Student: The target is a Streptococcus minor capsid protein, or possibly one domain of it: MIDKRMLVDTAIIKKRIGIDEWGKETFGGDLYIDPCRFDESTSHVQSQKSGKSKNRTDQFAGVLYIDTDYCNFEIDRSYIDGKLIVDNQEYIIVKIIPNRHPISKRILTYEIEVI

The starting binder is a nanobody: EVQLVESGGGVVQPGGSLRLSCAASGFLFRNSIMYWYRQAAGIERELIASIGDGGILKYVDSVKGRFTISRDNSENTMYLQMNSLRAEDTGLYYCAKLQSGYPVDVPNPPLEFLVWGQGTLVTVSS

Backbone model:
């Protein structure tokens, strides 16, 4: 589904797996994707990306596109609230959209929305 | 196809220095997760250092302060600067790249999830 020439990025996603004894969130299940595509949203569409509500809105920081040719692992909802690391920046995963082949029903790509 | 070619190994006296290189092709080097491992005779390969998109991920304690991992994205090459070499640093040194799409501990992954170079021999002899 994704033209290989558009896959110019790499990324790591991680699940949130718990909280340590100091109250700090811990992450694991690291999944390295090479190659993939990250499209950052227009940076100041914000407008009022008030610092108040970055999550759960339709205004997200970007979308990670994964072609399943480069990811043998099925990415499920357990990665929501997890972390995306791309271009030396960290984001929070808020939505995972699998896109399936209309006939075989195999997942061809993922779209992962982040804030 | 991923190709990794190590060079720069040789014989050096204790206290000396060597710089290893790993020339890479066949993948997006700039943001890749890369590793140096070493293997002494009769022992499994052990991690030395790992580097990712945002910089250095890990050094093992035995080399910390003596070895420096780095990369040059314009030359698609990773380096290992080895200073204050000791006899126990003798071994075959491998560069490696992390395979895509498997959940692992990225700074120190299981060996089966790595793509390996051929190795370059470092001998530290008094």
């Amino acid at each position: 589904m994704i033209d290989k020439r558009m896959l110019v990025d790499t990324a790591i996603i991680k699940k949130r797996i718990g909280i340590d004894e100091w109250g700090k969130e811990t992450f694991g299940g690291d999944l390295y994707i090479d190659p993939c595509r990250f499209d950052e949203s227009t940076s100041h569409v914000q407008s009022q990306k008030s610092g108040k509500s970055k999550n759960r809105t339709d205004q997200f920081a970007g979308v990670l596109y994964i072609d399943t040719d480069y990811c043998n692992f099925e990415i499920d909802r357990s990665y929501i609230d997890g972390k995306l690391i791309v271009d030396n920046q960290e984001y929070i995963i808020v939505k995972i959209i699998p896109n399936r082949h209309p006939i075989s029903k195999r997942i061809l790509t993922y779209e992962i929305e982040v804030i | 196809e991923v190709q990794l070619v190590e060079s720069g190994g040789g014989v050096v006296q204790p206290g000396g220095s060597l710089r290893l290189s790993c020339a890479a092709s066949g993948f997006l080097f700039r943001n890749s997760i890369m590793y140096w491992y070493r293997q002494a005779a009769g022992i499994e390969r052990e991690l030395i250092a790992s580097i990712g998109d945002g910089g250095i991920l890990k050094y093992v304690d035995s080399v910390k302060g003596r070895f420096t991992i780095s990369r040059d994205n314009s030359e698609n090459t990773m380096y290992l600067q080895m200073n204050s070499l000791r006899a126990e640093d003798t071994g075959l040194y491998y560069c490696a790249k992390l395979q895509s799409g498997y959940p692992v501990d990225v700074p120190n992954p299981p060996l089966e999830f790595l793509v390996w170079g051929q190795g370059t021999l470092v001998t530290v002899s008094s």

Where do they meet?

Tutor: Every structure and outcome here is computed, with nothing measured. Numbering runs sequentially along each chain, without an antibody scheme. The site centres on the target's D30–I33 strand and nearby loops bearing D34, N72 and F73. The binder's CDR3 hydrogen-bonds along that strand, while CDR1 rests against target V8, T10, Y32 and P35, and CDR2 reaches target N88.

Student: Describe the change in predicted affinity from the binder mutation K97→D.

Tutor: Predicted affinity falls. K97 in CDR3 forms a salt bridge with target D34. The variant cannot be placed reliably, but aspartate probably turns that attraction into repulsion.

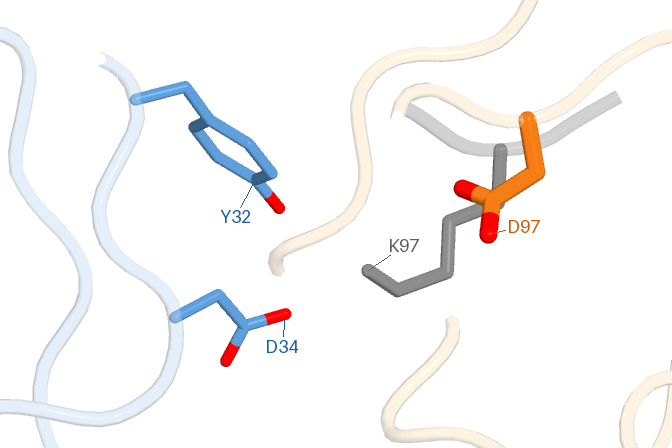
K97→D beside target Y32 and D34, with the old side chain gray, the new one orange and target residues blue. Each close-up shows one of several predicted models, with close polar atoms joined by dashes; the text follows the consensus of the predictions, so the two can differ.

Student: Would you expect S32→K with Y102→F to loosen the binder's hold?

Tutor: Yes, the predicted hold loosens greatly, leaving no trustworthy pose. Beforehand, S32 in CDR1 grazes target Y32, and Y102 in CDR3 lies against target N72 and hydrogen-bonds to it. Lysine may crowd the interface, or the tyrosine hydroxyl may be missed; this round cannot separate the two.

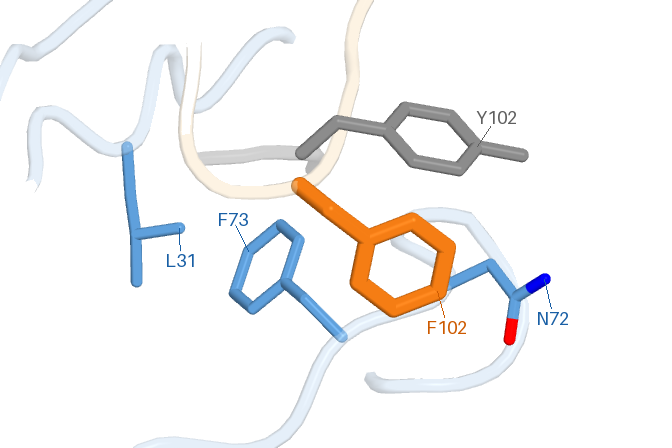
Y102→F with target L31, N72 and F73.

Student: Is binding impaired by G101→L?

Tutor: Yes, predicted binding is severely impaired. G101 in CDR3 makes backbone-to-backbone hydrogen bonds with target Y32, N72 and F73. The variant's placement is uncertain, but such a close approach probably leaves no room for leucine.

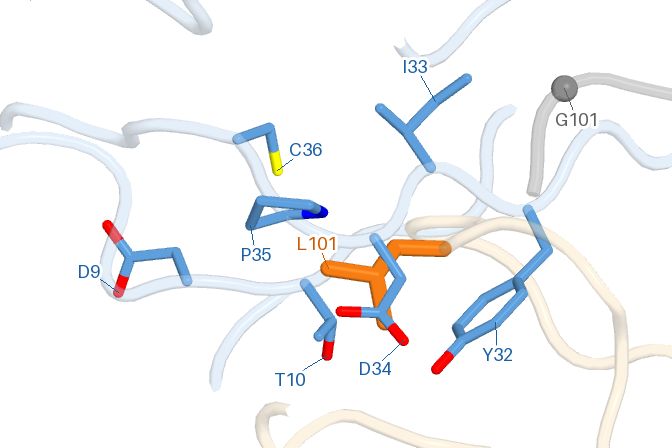
G101→L laid onto the earlier pose, near target Y32, I33 and D34.

Student: How does P103→A stack up against the running best?

Tutor: Behind it in predicted binding. P103 in CDR3 rests against target F73. Alanine yields no dependable pose, and presumably offers that aromatic ring too little nonpolar surface.

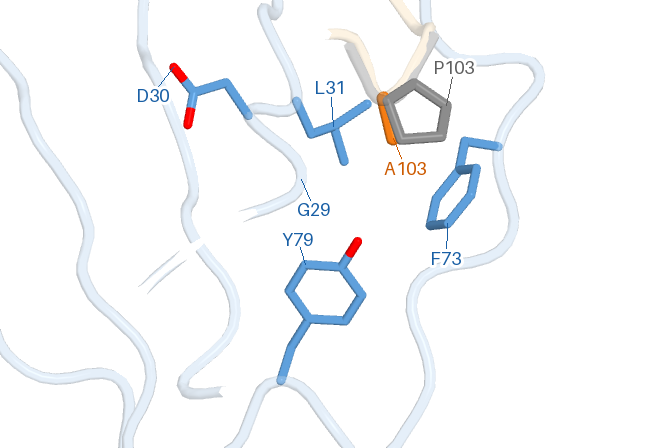
P103→A with target L31, F73 and Y79.

Student: What happens to predicted affinity with P103→G?

Tutor: It falls steeply, and the binder's position is unresolved. Glycine has no side chain to meet target F73, so the larger loss fits a need for nonpolar bulk. Extra flexibility may add to the cost.

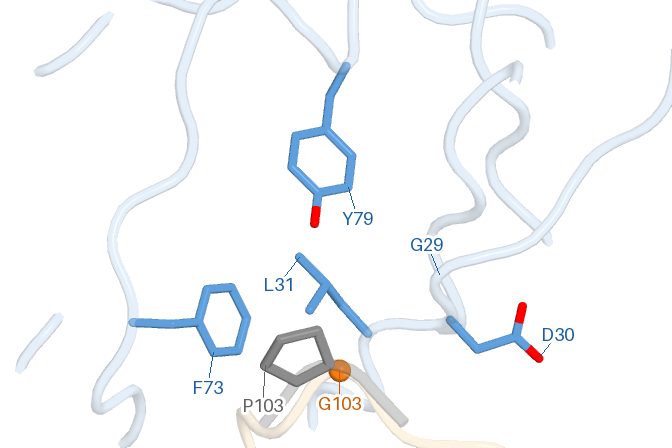
P103→G with target L31, F73 and Y79.

Student: Would you expect I33→P with P103→I to loosen the hold?

Tutor: Yes, the modelled hold is far looser. Binder I33, in CDR1, normally leans on target Y32, and P103 on target F73. With both changed and no reliable complex to inspect, this round alone cannot assign blame.

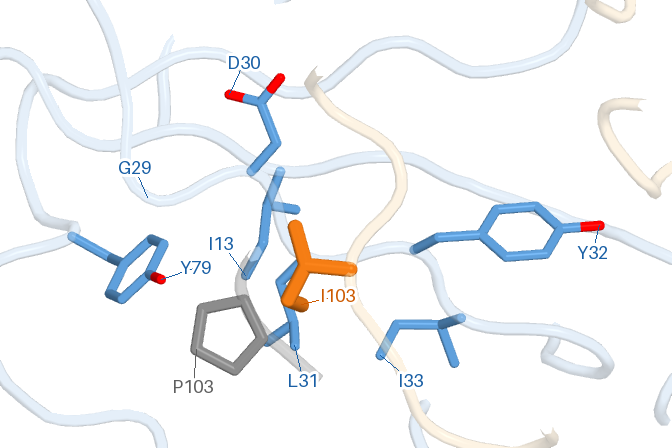
P103→I laid onto the earlier pose, near target G29, D30 and L31.

Student: Is binding impaired by D105→R?

Tutor: Yes, heavily, according to the prediction. D105 in CDR3 has no lasting contact with the target, and the arginine variant has no clear placement, so contacts do not explain the loss.

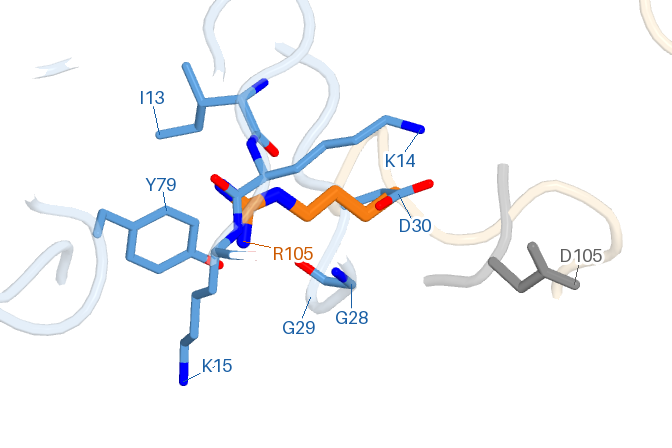
D105→R laid onto the earlier pose, near target K14, K15 and D30.

Student: How does P103→I alone compare with the running best?

Tutor: Far ahead in predicted binding, so it replaces the starting design as the running best. Where proline meets only target F73, isoleucine also reaches G29 and L31. Elsewhere, binder L28 picks up target D9. The larger, branched side chain seems to fill a nonpolar patch that alanine and glycine cannot. This also points to I33→P as the problem in the earlier pair.

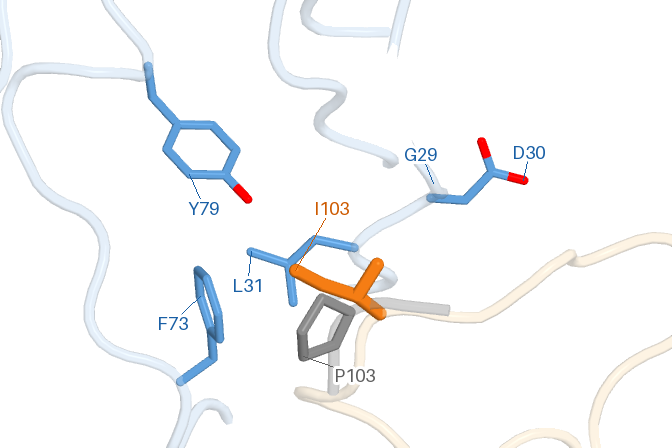
P103→I with target G29, L31 and F73.

Student: Describe the change in predicted affinity from I33→L with G55→D.

Tutor: Predicted affinity rises, and both mutations carry forward. Binder L33 keeps the packing against target Y32 and adds a hydrogen bond to it through its own backbone. Position 55 in CDR2 makes no persistent contact before or after. Binder S32 gains a hydrogen bond to target D34, and binder D53 one to the backbone of target D87, while binder L28 and N31 lose their packing against target D9 and T10, respectively. CDR1 may be settling more favorably, but neither mutation can take sole credit.

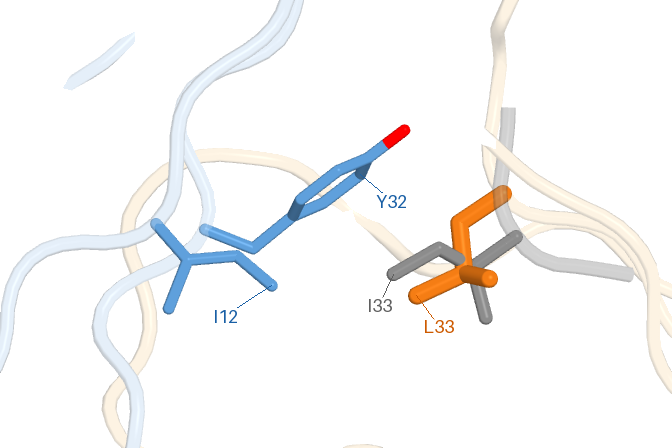
I33→L with target I12 and Y32.

Student: Would you expect G101→W to loosen the hold?

Tutor: Yes, the predicted hold loosens drastically. Glycine pairs its backbone with that of target Y32, whereas tryptophan gives no convincing pose. As with leucine, a bulky side chain probably forces the backbones apart.

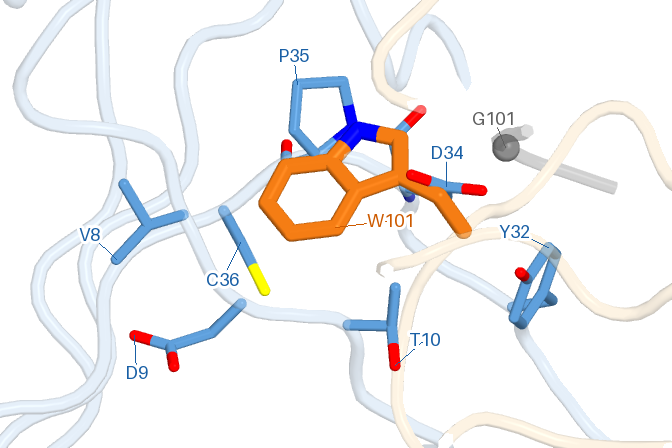
G101→W laid onto the earlier pose, near target Y32, D34 and P35.

Student: Is binding impaired by L33→P?

Tutor: Yes, computed binding is badly impaired. Binder L33 both touches target Y32 and bonds to it through the backbone. Proline lacks an amide hydrogen and restricts backbone shape, which could disrupt that arrangement, though the variant's pose is too uncertain to tell.

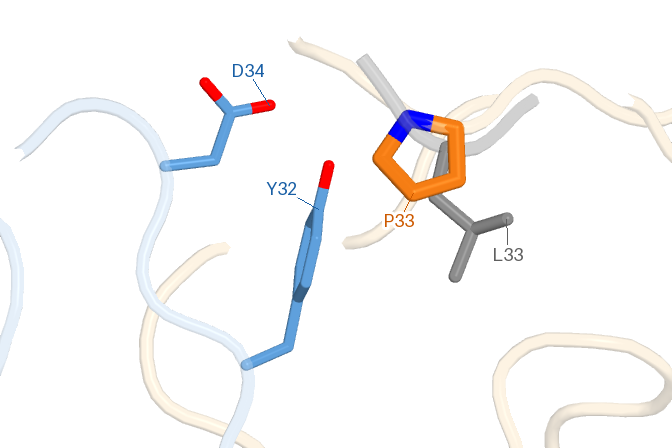
L33→P laid onto the earlier pose, near target Y32 and D34.

Student: How does V106→K stack up against the running best?

Tutor: Far behind in predicted binding. V106 in CDR3 nestles against target I12 and D30, and its backbone hydrogen-bonds to D30. Lysine keeps none of this, suggesting that a long, charged side chain suits the spot poorly despite the nearby acid. The hydrogen bonds from binder S32 and D53 also disappear. New contacts, binder L28 with target D9 and binder Y102 with the backbone of target Y32, evidently do not compensate.

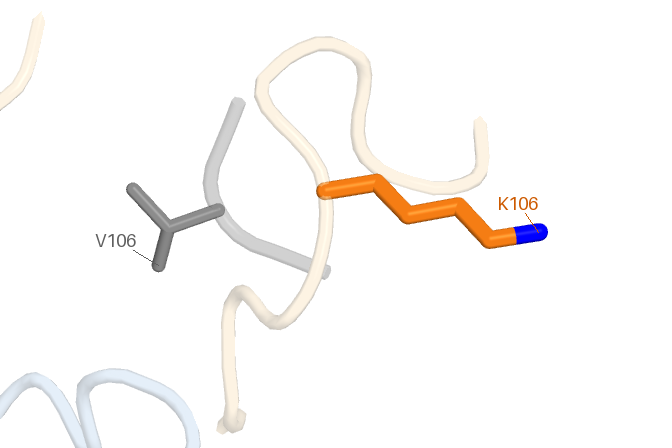
V106→K, with the old binder laid onto the new pose.

Student: What happens to predicted affinity with P107→D?

Tutor: It rises, and the mutation joins the running best. P107 in CDR3 only brushes target D30, and aspartate makes no consistent contact. The contacts leave this gain unexplained, although a change in loop shape is possible.

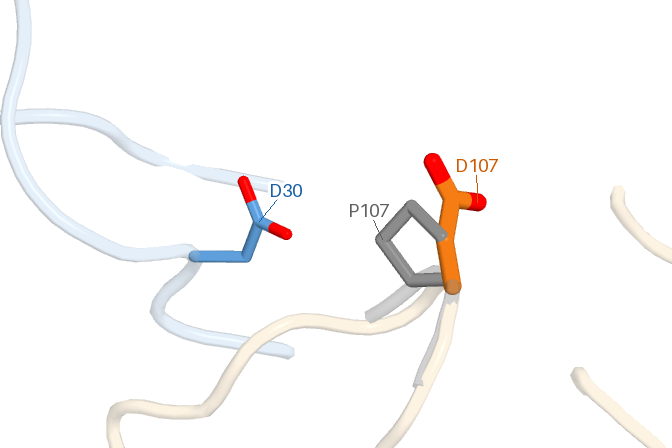
P107→D with target D30.

Student: Would you expect S100→I to loosen the hold?

Tutor: Yes, the modelled hold weakens sharply. S100 in CDR3 hydrogen-bonds to the backbone of target Y32, D34 and Y70, fitting snugly against the latter two. Isoleucine gives no reliable pose, probably because it removes the hydroxyl and adds bulk in a tight polar space.

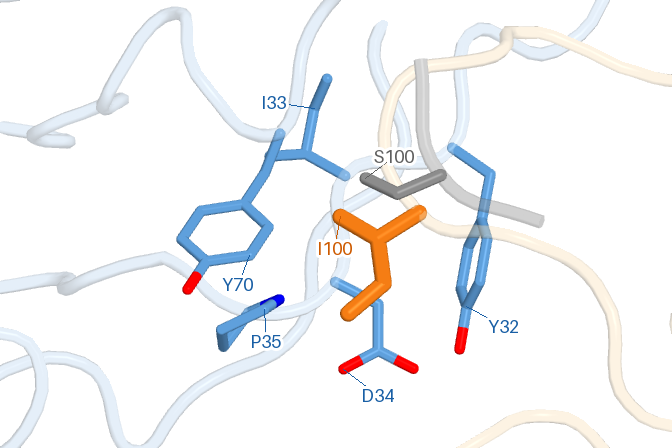
S100→I laid onto the earlier pose, near target Y32, D34 and Y70.

Student: Is binding impaired by S100→P?

Tutor: Yes, predicted binding is greatly impaired, and placement is again uncertain. Proline cannot replace serine's hydrogen bonds to the target backbone either, and it may distort the loop. Both replacements suggest that the small hydroxyl side chain matters.

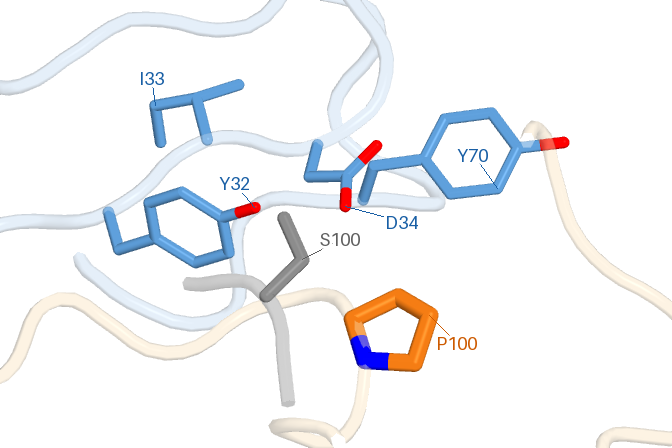
S100→P laid onto the earlier pose, near target Y32, D34 and Y70.

Student: How does L33→P with D53→I compare with the running best?

Tutor: Behind it in predicted binding, so neither is kept. Binder P33 still touches target Y32 but loses the backbone hydrogen bond. In CDR2, I53 gives up a hydrogen bond to the backbone of target D87, escapes the like charge there, and settles against target I12 and I85. Binder L28 gains packing, but binder S32 loses its bond to target D34, and binder S100 and V106 lose packing against target Y70 and I12, respectively. The setback is milder than with L33→P alone, so I53 may partly compensate, though the background now includes D107 too.

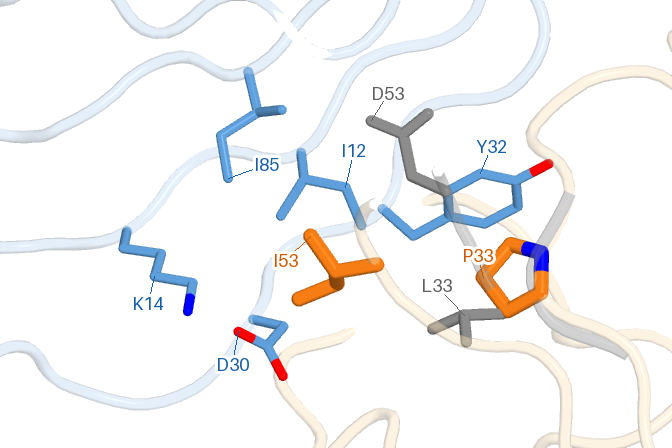
L33→P and D53→I near target I12, Y32 and I85, with the old binder laid onto the new pose.

Student: Which design ranks highest overall?

Tutor: The one carrying I33→L, G55→D, P103→I and P107→D, which is predicted to bind far better than the start: EVQLVESGGGVVQPGGSLRLSCAASGFLFRNSLMYWYRQAAGIERELIASIGDGDILKYVDSVKGRFTISRDNSENTMYLQMNSLRAEDTGLYYCAKLQSGYIVDVDNPPLEFLVWGQGTLVTVSS

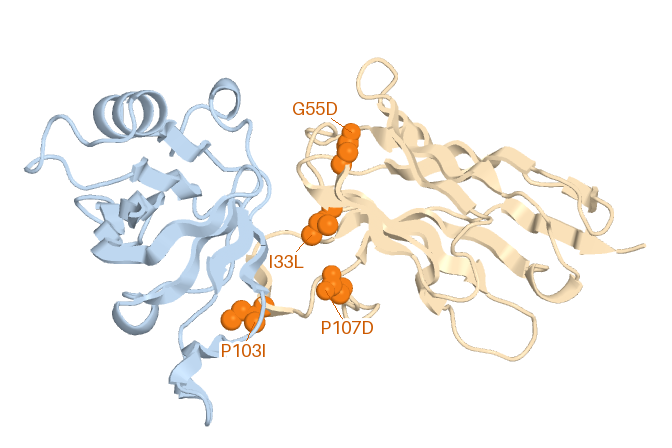
The final complex, with the target pale blue, the binder pale orange and side chains that differ from the start as orange spheres.

Student: What does this target want from a binder?

Tutor: The predictions favor a CDR3 lying close along the target's D30–I33 strand. On the binder, that means a positive charge at 97 facing target D34, serine at 100 for hydrogen bonds to the target backbone, and glycine at 101 for a close approach. Nonpolar side chains complete the fit: isoleucine at 103 against target G29, L31 and F73, and valine at 106 against target I12. In CDR1, leucine at 33 against target Y32 is favored, at least alongside binder D55. Aspartate at 107 helps without an evident contact.

They disfavor an acid at binder position 97, isoleucine or proline at 100, bulk at 101, small residues at 103, arginine at 105, lysine at 106, proline at 33, and the pairing of S32→K with Y102→F.